Fitting a minibinder to 7,8-dihydroneopterin aldolase

How does a helical protein grip a surface that is part grease, part charge and part bare backbone? This site on 7,8-dihydroneopterin aldolase, a folate pathway enzyme, here from a Gemmatimonadota bacterium, sets a phenylalanine and a histidine among arginines and glycines. A binder has to cover the nonpolar parts without leaving polar groups buried and unpaired. All structures here are predicted, and every outcome is computed from them rather than measured.

Target sequence: MPGDWINVRGIRTFGHHGVTARERARGQVFEAHVALRLDLSQASRTDRLSDTVDYADVCLRVGRILGGKPCSLLEAVAGRVADELLSAYPPVDQVVVRLWKPGVAADLPHSGSPGVTVHRNREAGRTGP

Starting binder: MDELEKLFEKLTPEQKKKFDEIYGIEAFKIFLQTKKRFAGDPELQKLFKEHEKIYRETIKKLQ

Here is the predicted structure of the unmutated complex.
């Protein structure tokens, strides 16, 4: 079966992640797009929120990380988002996080907004805590 | 209305343009939205209070 996906786009949160002291002091907007892979066949039949992942809850969890304790690298932030979503939603077996700094990086020649894409898979046969 | 937002709204259009050049008005609005969204999170509110001082100082200097 091709995987079913929930997509949550345009999660914008103000945060202080960055390598430079200027970035950490000034703060900036971070924008995340997340995709969650899970079987949606039940939710598509029942039309019940309890049979899927609530996108409002996804936005809160992602936003808490984007606005929370600073990391230096976008890769670290995106990885923490992916790990959080896998932990929070047991039916999800894959997460893709796309994370950008949509504003101009003040200390770099501007050629575009920097961003990362991070993939995480739930390990087969893994026992959780 | 948030106190920081009230201070910003007192700026003239010319002063708001200078603020926009330094920080970005869209970023400032998203900061206000972020602060409101996580009003119940003490750890995030501590970070936001530290950042509010930066905005408040700039707004006062522009006046």
């Amino acid at each position: 079966m091709p995987g079913d996906w929930i997509n949550v786009r345009g999660i914008r949160t103000f945060g202080h992640h960055g390598v430079t002291a200027r970035e950490r002091a000034r703060g900036q907007v971070f924008e995340a797009h997340v995709a969650l892979r899970l079987d949606l066949s039940q939710a598509s039949r029942t039309d019940r929120l309890s049979d899927t992942v609530d996108y409002a809850d996804v936005c809160l969890r992602v936003g808490r990380i984007l606005g929370g304790k600073p990391c230096s690298l976008l890769e670290a932030v995106a990885g923490r988002v992916a790990d959080e979503l896998l932990s929070a939603y047991p039916p999800v077996d894959q997460v893709v996080v796309r994370l950008w700094k949509p504003g101009v990086a003040a200390d770099l020649p501007h050629s575009g907004s920097p961003g990362v894409t991070v993939h995480r898979n739930r390990e087969a046969g893994r026992t959780g805590p | 209305m948030d106190e920081l937002e009230k201070l910003f709204e007192k700026l003239t259009p010319e002063q708001k343009k200078k603020f926009d050049e330094i920080y970005g008005i869209e970023a400032f609005k998203i900061f206000l939205q972020t602060k409101k969204r996580f009003a119940g999170d003490p750890e995030l509110q501590k970070l936001f209070k530290e950042h509010e001082k930066i905005y408040r100082e700039t707004i006062k200097k522009l006046q």

The binder works mainly through its third and fourth helices. The third runs from a target strand carrying Arg12, Thr13 and Phe14 to a target helix carrying Leu60 and Arg64. The fourth reaches the target's His16, Arg26, Gly67 and Gly68. Every change is made in the binder, and each variant is built on and compared with the current lead, initially the starting design.

Tyr23Trp/His51Trp seems to diminish predicted affinity sharply. In the lead, Tyr23 on the second helix only grazes target Arg26. His51, on the fourth, rests against target Phe14, His16 and Arg26, hydrogen bonding to His16 and the Arg26 backbone. The variant has no reliable placement on the target, perhaps because tryptophan is too bulky at 51.

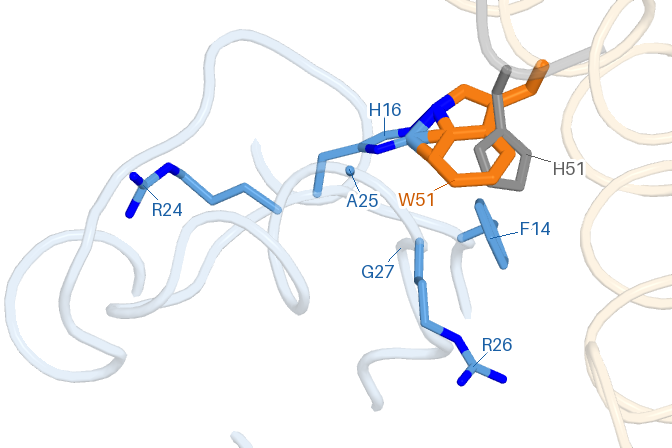
His51Trp, with the old side chain gray, the new one orange, and target residues including Phe14, His16 and Arg26 blue. Only one of the repeated predictions is pictured each time, with dashes for its possible hydrogen bonds; a bond that most other predictions lack is treated as absent in the text.

For the Thr34His/His51Trp variant, the predicted strength of binding shrinks greatly, and no convincing complex forms. Thr34, on the third helix, normally touches target Thr13 and hydrogen bonds to the Phe14 backbone. Histidine may not reproduce that short-range bond, though the tryptophan could also be responsible.

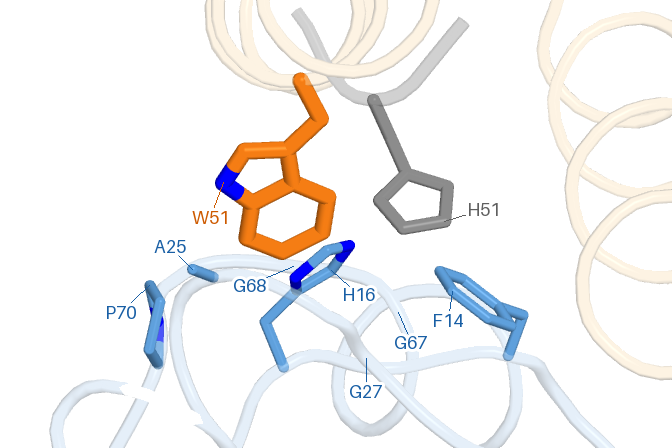
His51Trp near target Phe14, His16, Gly67 and Pro70.

The model estimates that Leu44Thr/Tyr55Leu diminishes binding. On the fourth helix, Leu44 covers target Arg64, Gly67 and Gly68, whereas the shorter threonine scarcely reaches Gly67. Position 55 loses its faint touch on target Phe14. The binder shifts, gaining some packing but losing, among other contacts, the salt bridge from its Asp41 to target Arg64.

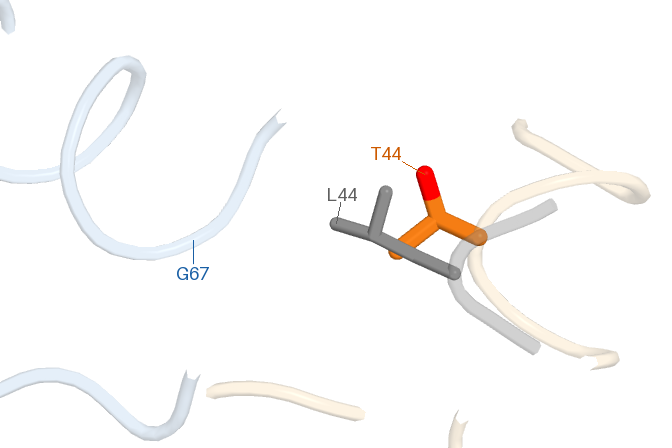
Leu44Thr beside target Gly67, with the old binder laid onto the new pose.

Ile30Leu appears to cost much of the predicted affinity. Ile30, on the third helix, nestles against target Arg12, Thr13 and Val29, and with leucine there the binder finds no dependable pose. The two side chains are isomers, so this strand surface probably selects for shape, favoring a branch close to the backbone.

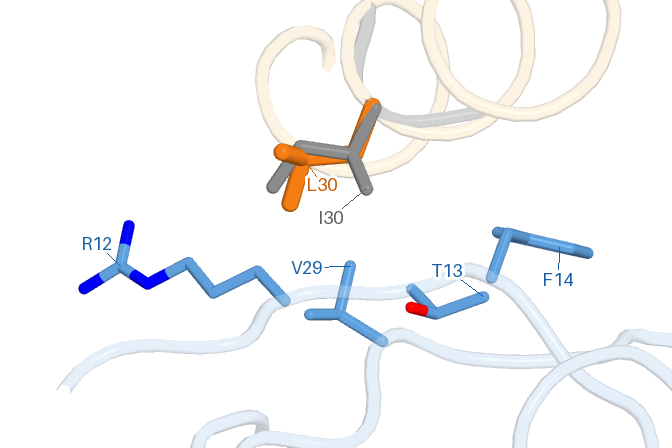
Ile30Leu laid onto the earlier pose, with target Arg12, Thr13, Phe14 and Val29.

With Ile22Leu/Asp41Glu/Ile54Val, computed binding strength falls steeply. In the lead, the backbone of Ile22 hydrogen bonds to target Arg26, the loop residue Asp41 pairs with target Arg64, and Ile54 brushes target Ala25. Each change is conservative, and the contacts do not explain why the placement becomes uncertain.

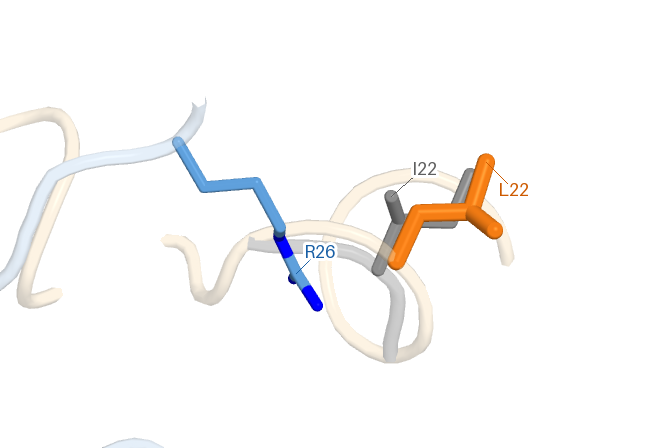
Ile22Leu beside target Arg26.

The model estimates that Ile30Asn/His51Tyr greatly weakens binding, and it offers no trustworthy pose. Asparagine puts a polar amide where isoleucine covered the target's strands, while tyrosine needs more room than histidine beside target Phe14 and His16. Either could be the cause.

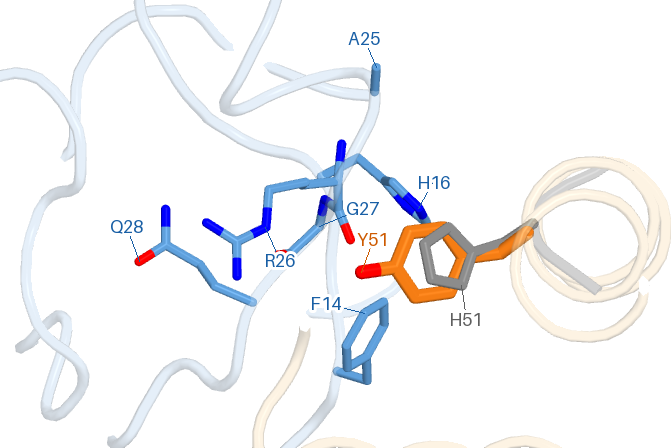
His51Tyr laid onto the earlier pose, near target Phe14, His16 and Arg26.

Leu44Tyr seems to reduce modelled affinity severely, leaving the complex unresolved. Leucine lies against target Arg64, Gly67 and Gly68. Glycines have no side chains to move aside, so a long, rigid ring may run straight into the target's backbone.

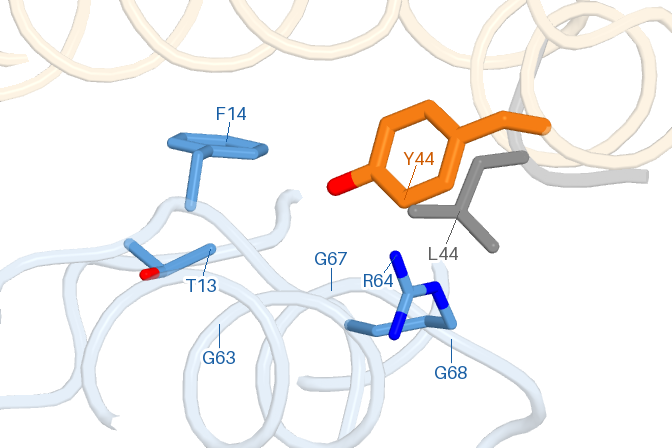
Leu44Tyr laid onto the earlier pose, near target Arg64, Gly67 and Gly68.

For Thr34Tyr/Arg37Val/His51Asn, expected binding drops a long way, with no clear docking position. The changes remove the hydroxyl that bonds to the target's Phe14 backbone, shorten the side chain lying on target Leu60, and replace the ring beside target His16. Their effects cannot be separated.

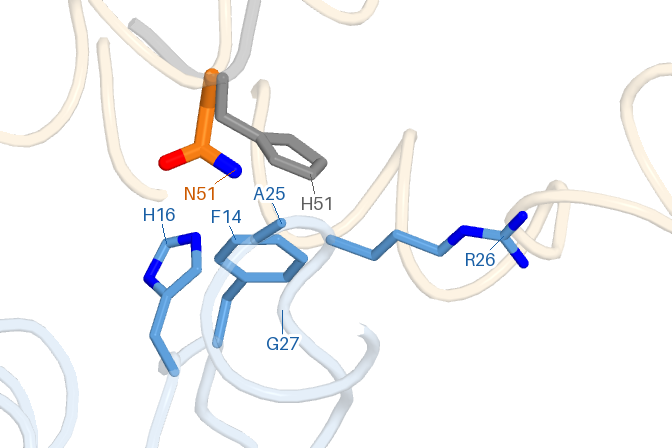
His51Asn among target Phe14, His16 and Arg26.

By the model's estimate, Tyr23Met/Phe38Tyr weakens binding. Methionine gives up a light touch on target Arg26. On the third helix, Tyr38 keeps phenylalanine's contacts with target Gly63 and Arg64 and adds hydrogen bonds to the backbone of Leu60 and Arg64. Binder Glu43 gains a salt bridge to that arginine, while binder Leu44 loses contact with it. Extra polar bonds evidently need not improve a design.

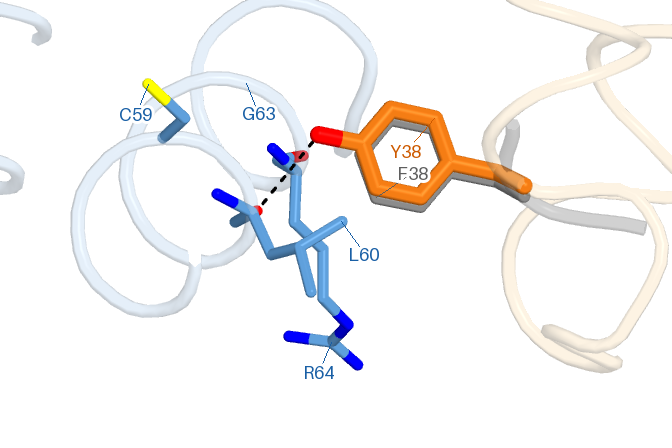
Phe38Tyr with target Cys59, Leu60, Gly63 and Arg64.

Phe38Gln looks very damaging to predicted affinity, and the binder no longer settles into place. The flat phenyl ring probably suits target Gly63 and the hydrocarbon stem of Arg64 far better than a flexible, polar amide does.

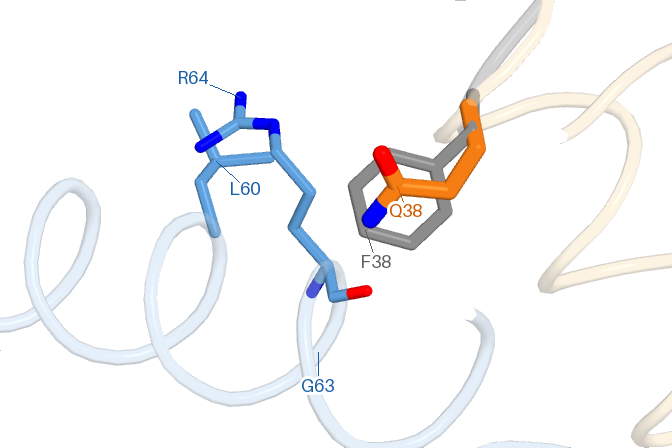
Phe38Gln laid onto the earlier pose, with target Leu60, Gly63 and Arg64.

For the Leu44Ile/His51Ala variant, the predicted strength of binding grows. Isoleucine holds on to target Arg64 and Gly67 but releases Gly68. Alanine sheds histidine's hydrogen bonds and touches only target Phe14. Meanwhile, binder Thr34 gains packing against Phe14, and binder Leu47 meets target Pro70 and bonds through its own backbone to target His16. A smaller residue at 51 may let the helix seat better, although neither change is tested alone. Both carry forward into the current lead.

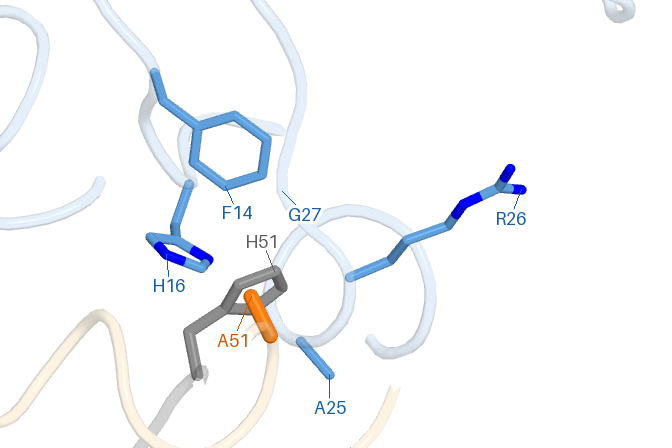
His51Ala with target Phe14, His16 and Arg26.

The model estimates that Phe31Ser/Phe48Trp/Ala51Tyr cuts binding heavily. Serine at 31 still touches target Phe14, but tryptophan loses the contacts Phe48 made with target Phe14 and His16, and position 51 trades Phe14 for His16. The backbone bond from binder Leu47 also disappears. The larger rings plausibly spoil the fit around Phe14.

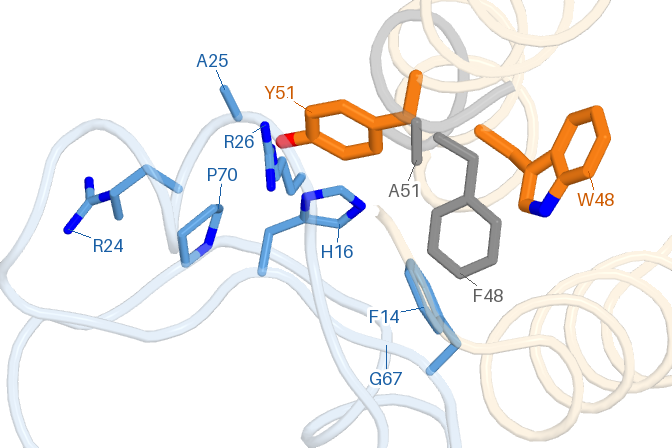
Ala51Tyr and Phe48Trp near target Phe14, His16, Arg26 and Pro70.

Ile30Gln/Phe31Tyr/Phe38Ile seems to lower computed affinity drastically, and no credible pose emerges. The first two changes add polarity against the target's strands, at Val29 and Phe14, while the third removes the ring facing the target helix. Both of the third helix's footholds may suffer.

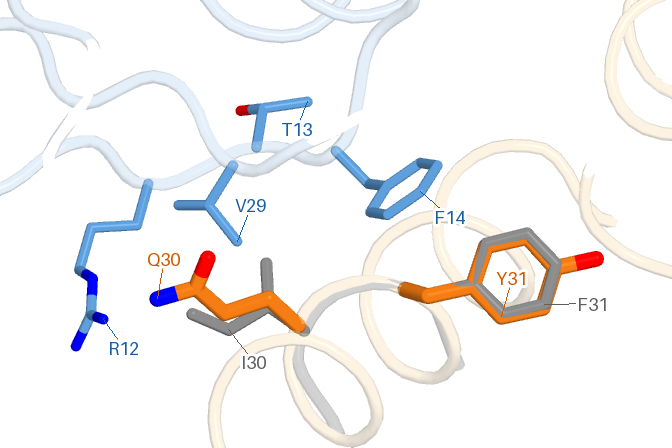
Ile30Gln and Phe31Tyr laid onto the earlier pose, with target Arg12, Thr13, Phe14 and Val29.

With Tyr23Phe/Phe38His/Asp41Asn, predicted binding becomes much weaker and the placement doubtful. In the current lead, Tyr23 leans on target Arg26 and Asp41 only skims target Arg64. The more polar ring at 38 is a reasonable suspect, but the lost hydroxyl and charge may contribute.

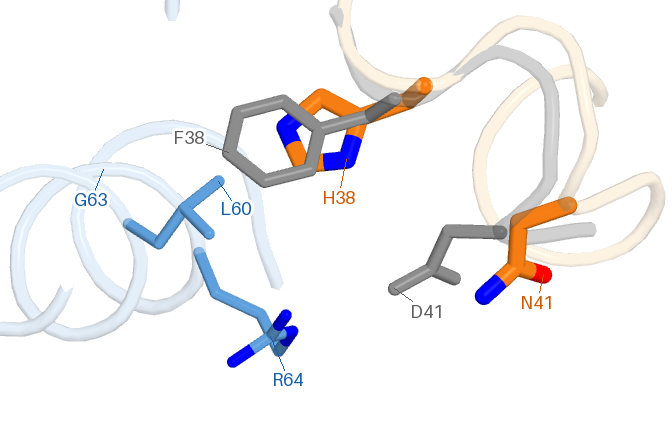
Phe38His and Asp41Asn laid onto the earlier pose, with target Leu60, Gly63 and Arg64.

The model estimates that Leu47Asn boosts binding. Leucine, on the fourth helix, lies against target Gly68 and Pro70. Asparagine keeps the bond from its own backbone to target His16 and replaces that packing with hydrogen bonds to the backbone of target Gly67 and Gly68. The target helix ends here, and helix ends leave backbone groups unpaired, which likely explains why a short amide suits the spot. This variant becomes the current lead.

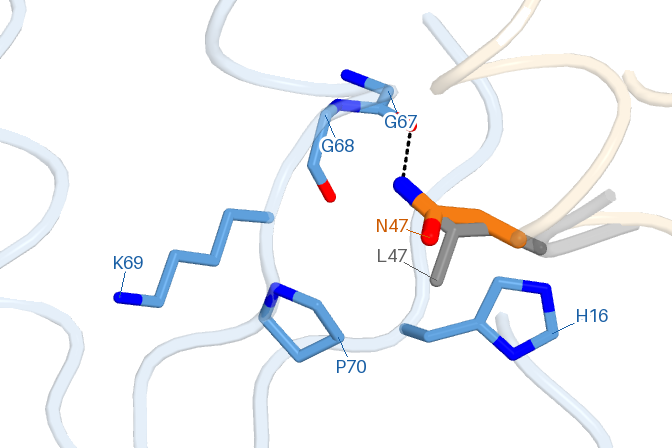
Leu47Asn with target His16, Gly67, Gly68 and Pro70.

Tyr23Val/Phe48Ala/Glu57Lys seems to enhance predicted affinity. Valine retains only a trace of tyrosine's contact with target Arg26. Alanine leaves target Phe14 and just brushes His16, and position 57 has no lasting contact before or after. Elsewhere, binder Thr34, Glu43 and Asn47 gain packing against target Phe14, Gly68 and His16, respectively, while binder Ile54 leaves target Ala25. Trimming large rings may let their neighbors fit better, though no single change can take the credit. All three join the current lead.

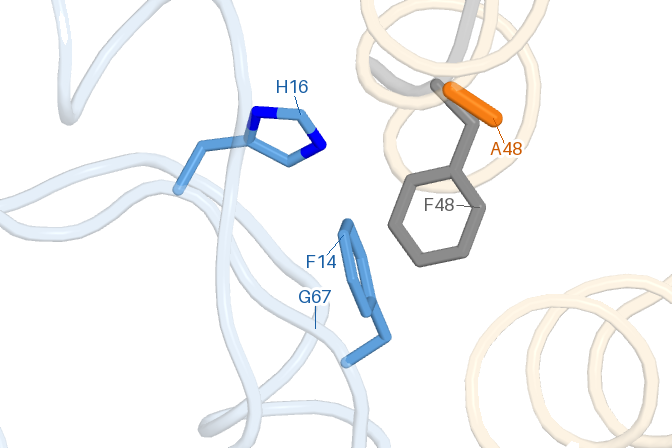
Phe48Ala with target Phe14, His16 and Gly67.

For Phe38Glu/Ile44Ser/Glu50Leu, modelled binding strength plunges, and the complex is poorly defined. In the lead, Phe38 and Ile44 together cover target Leu60, Gly63, Arg64 and Gly67, and Glu50 touches target Ala25. An acid near Arg64 might look attractive, but glutamate and serine probably cannot replace that nonpolar cover.

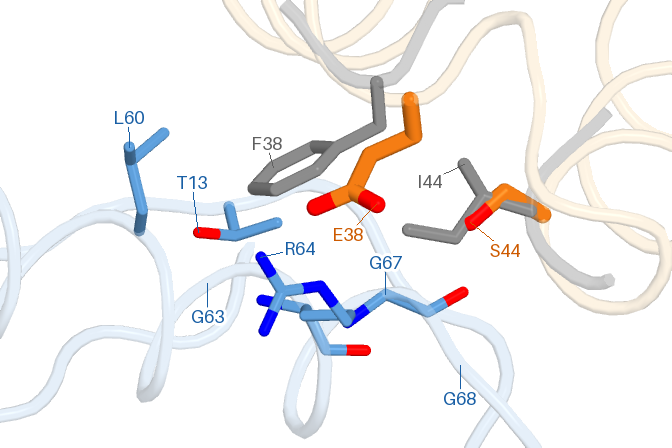
Phe38Glu and Ile44Ser laid onto the earlier pose, near target Leu60, Arg64 and Gly67.

The model estimates that Arg37Tyr leaves binding about the same. Both side chains rest on target Leu60, suggesting that a ring can stand in for arginine's hydrocarbon stem. Binder Ile44 loses contact with target Arg64, and the current lead keeps its arginine.

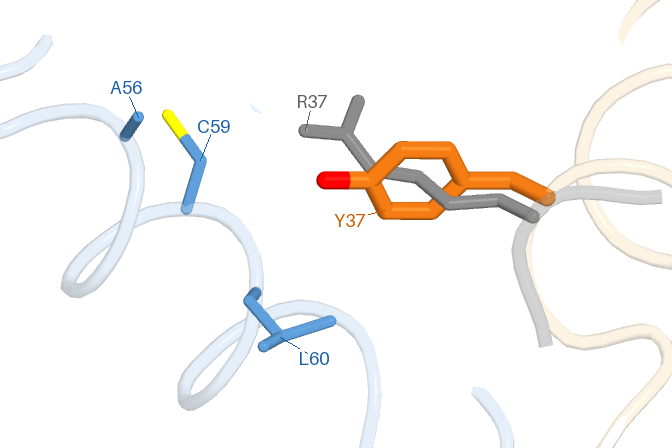
Arg37Tyr with target Ala56, Cys59 and Leu60.

The best design overall carries Tyr23Val/Leu44Ile/Leu47Asn/Phe48Ala/His51Ala/Glu57Lys. It is predicted to bind far better than the start, with a confidently modelled interface.

Final sequence: MDELEKLFEKLTPEQKKKFDEIVGIEAFKIFLQTKKRFAGDPEIQKNAKEAEKIYRKTIKKLQ

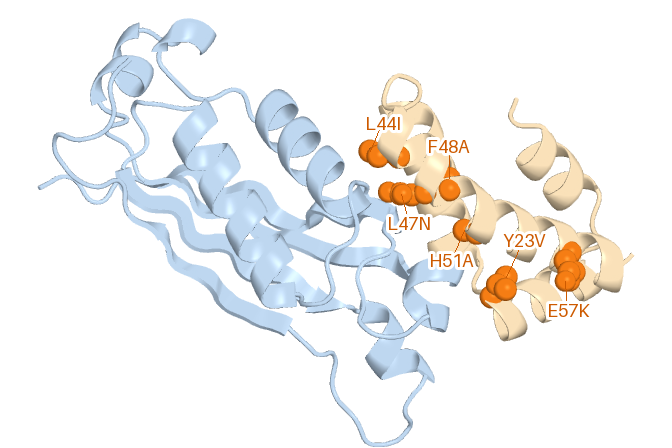
The final complex, with the target pale blue, the binder pale orange and the changed side chains as orange spheres.

The predictions favor a binder that holds the target's strands with well-fitted side chains. Binder Ile30 covers target Arg12, Thr13, Phe14 and Val29, and even leucine is a poor substitute. Beside it, Glu26 pairs with target Arg12, Thr34 bonds to the target's Phe14 backbone, and Phe31, Ala51 and Tyr55 gather around that same phenylalanine. Against the target helix, the predictions favor a nonpolar ring at binder position 38 and a branched aliphatic residue at 44, while 37 accepts arginine or tyrosine.

Where the target offers backbone at Gly67 and Gly68, the preferred partner is a short amide, binder Asn47. Near target Phe14 and His16, the predictions lean toward alanine at binder positions 48 and 51, although both arrive alongside other changes. They argue against large rings at 44 and 51, and against polar replacements at 30, 38 and 44.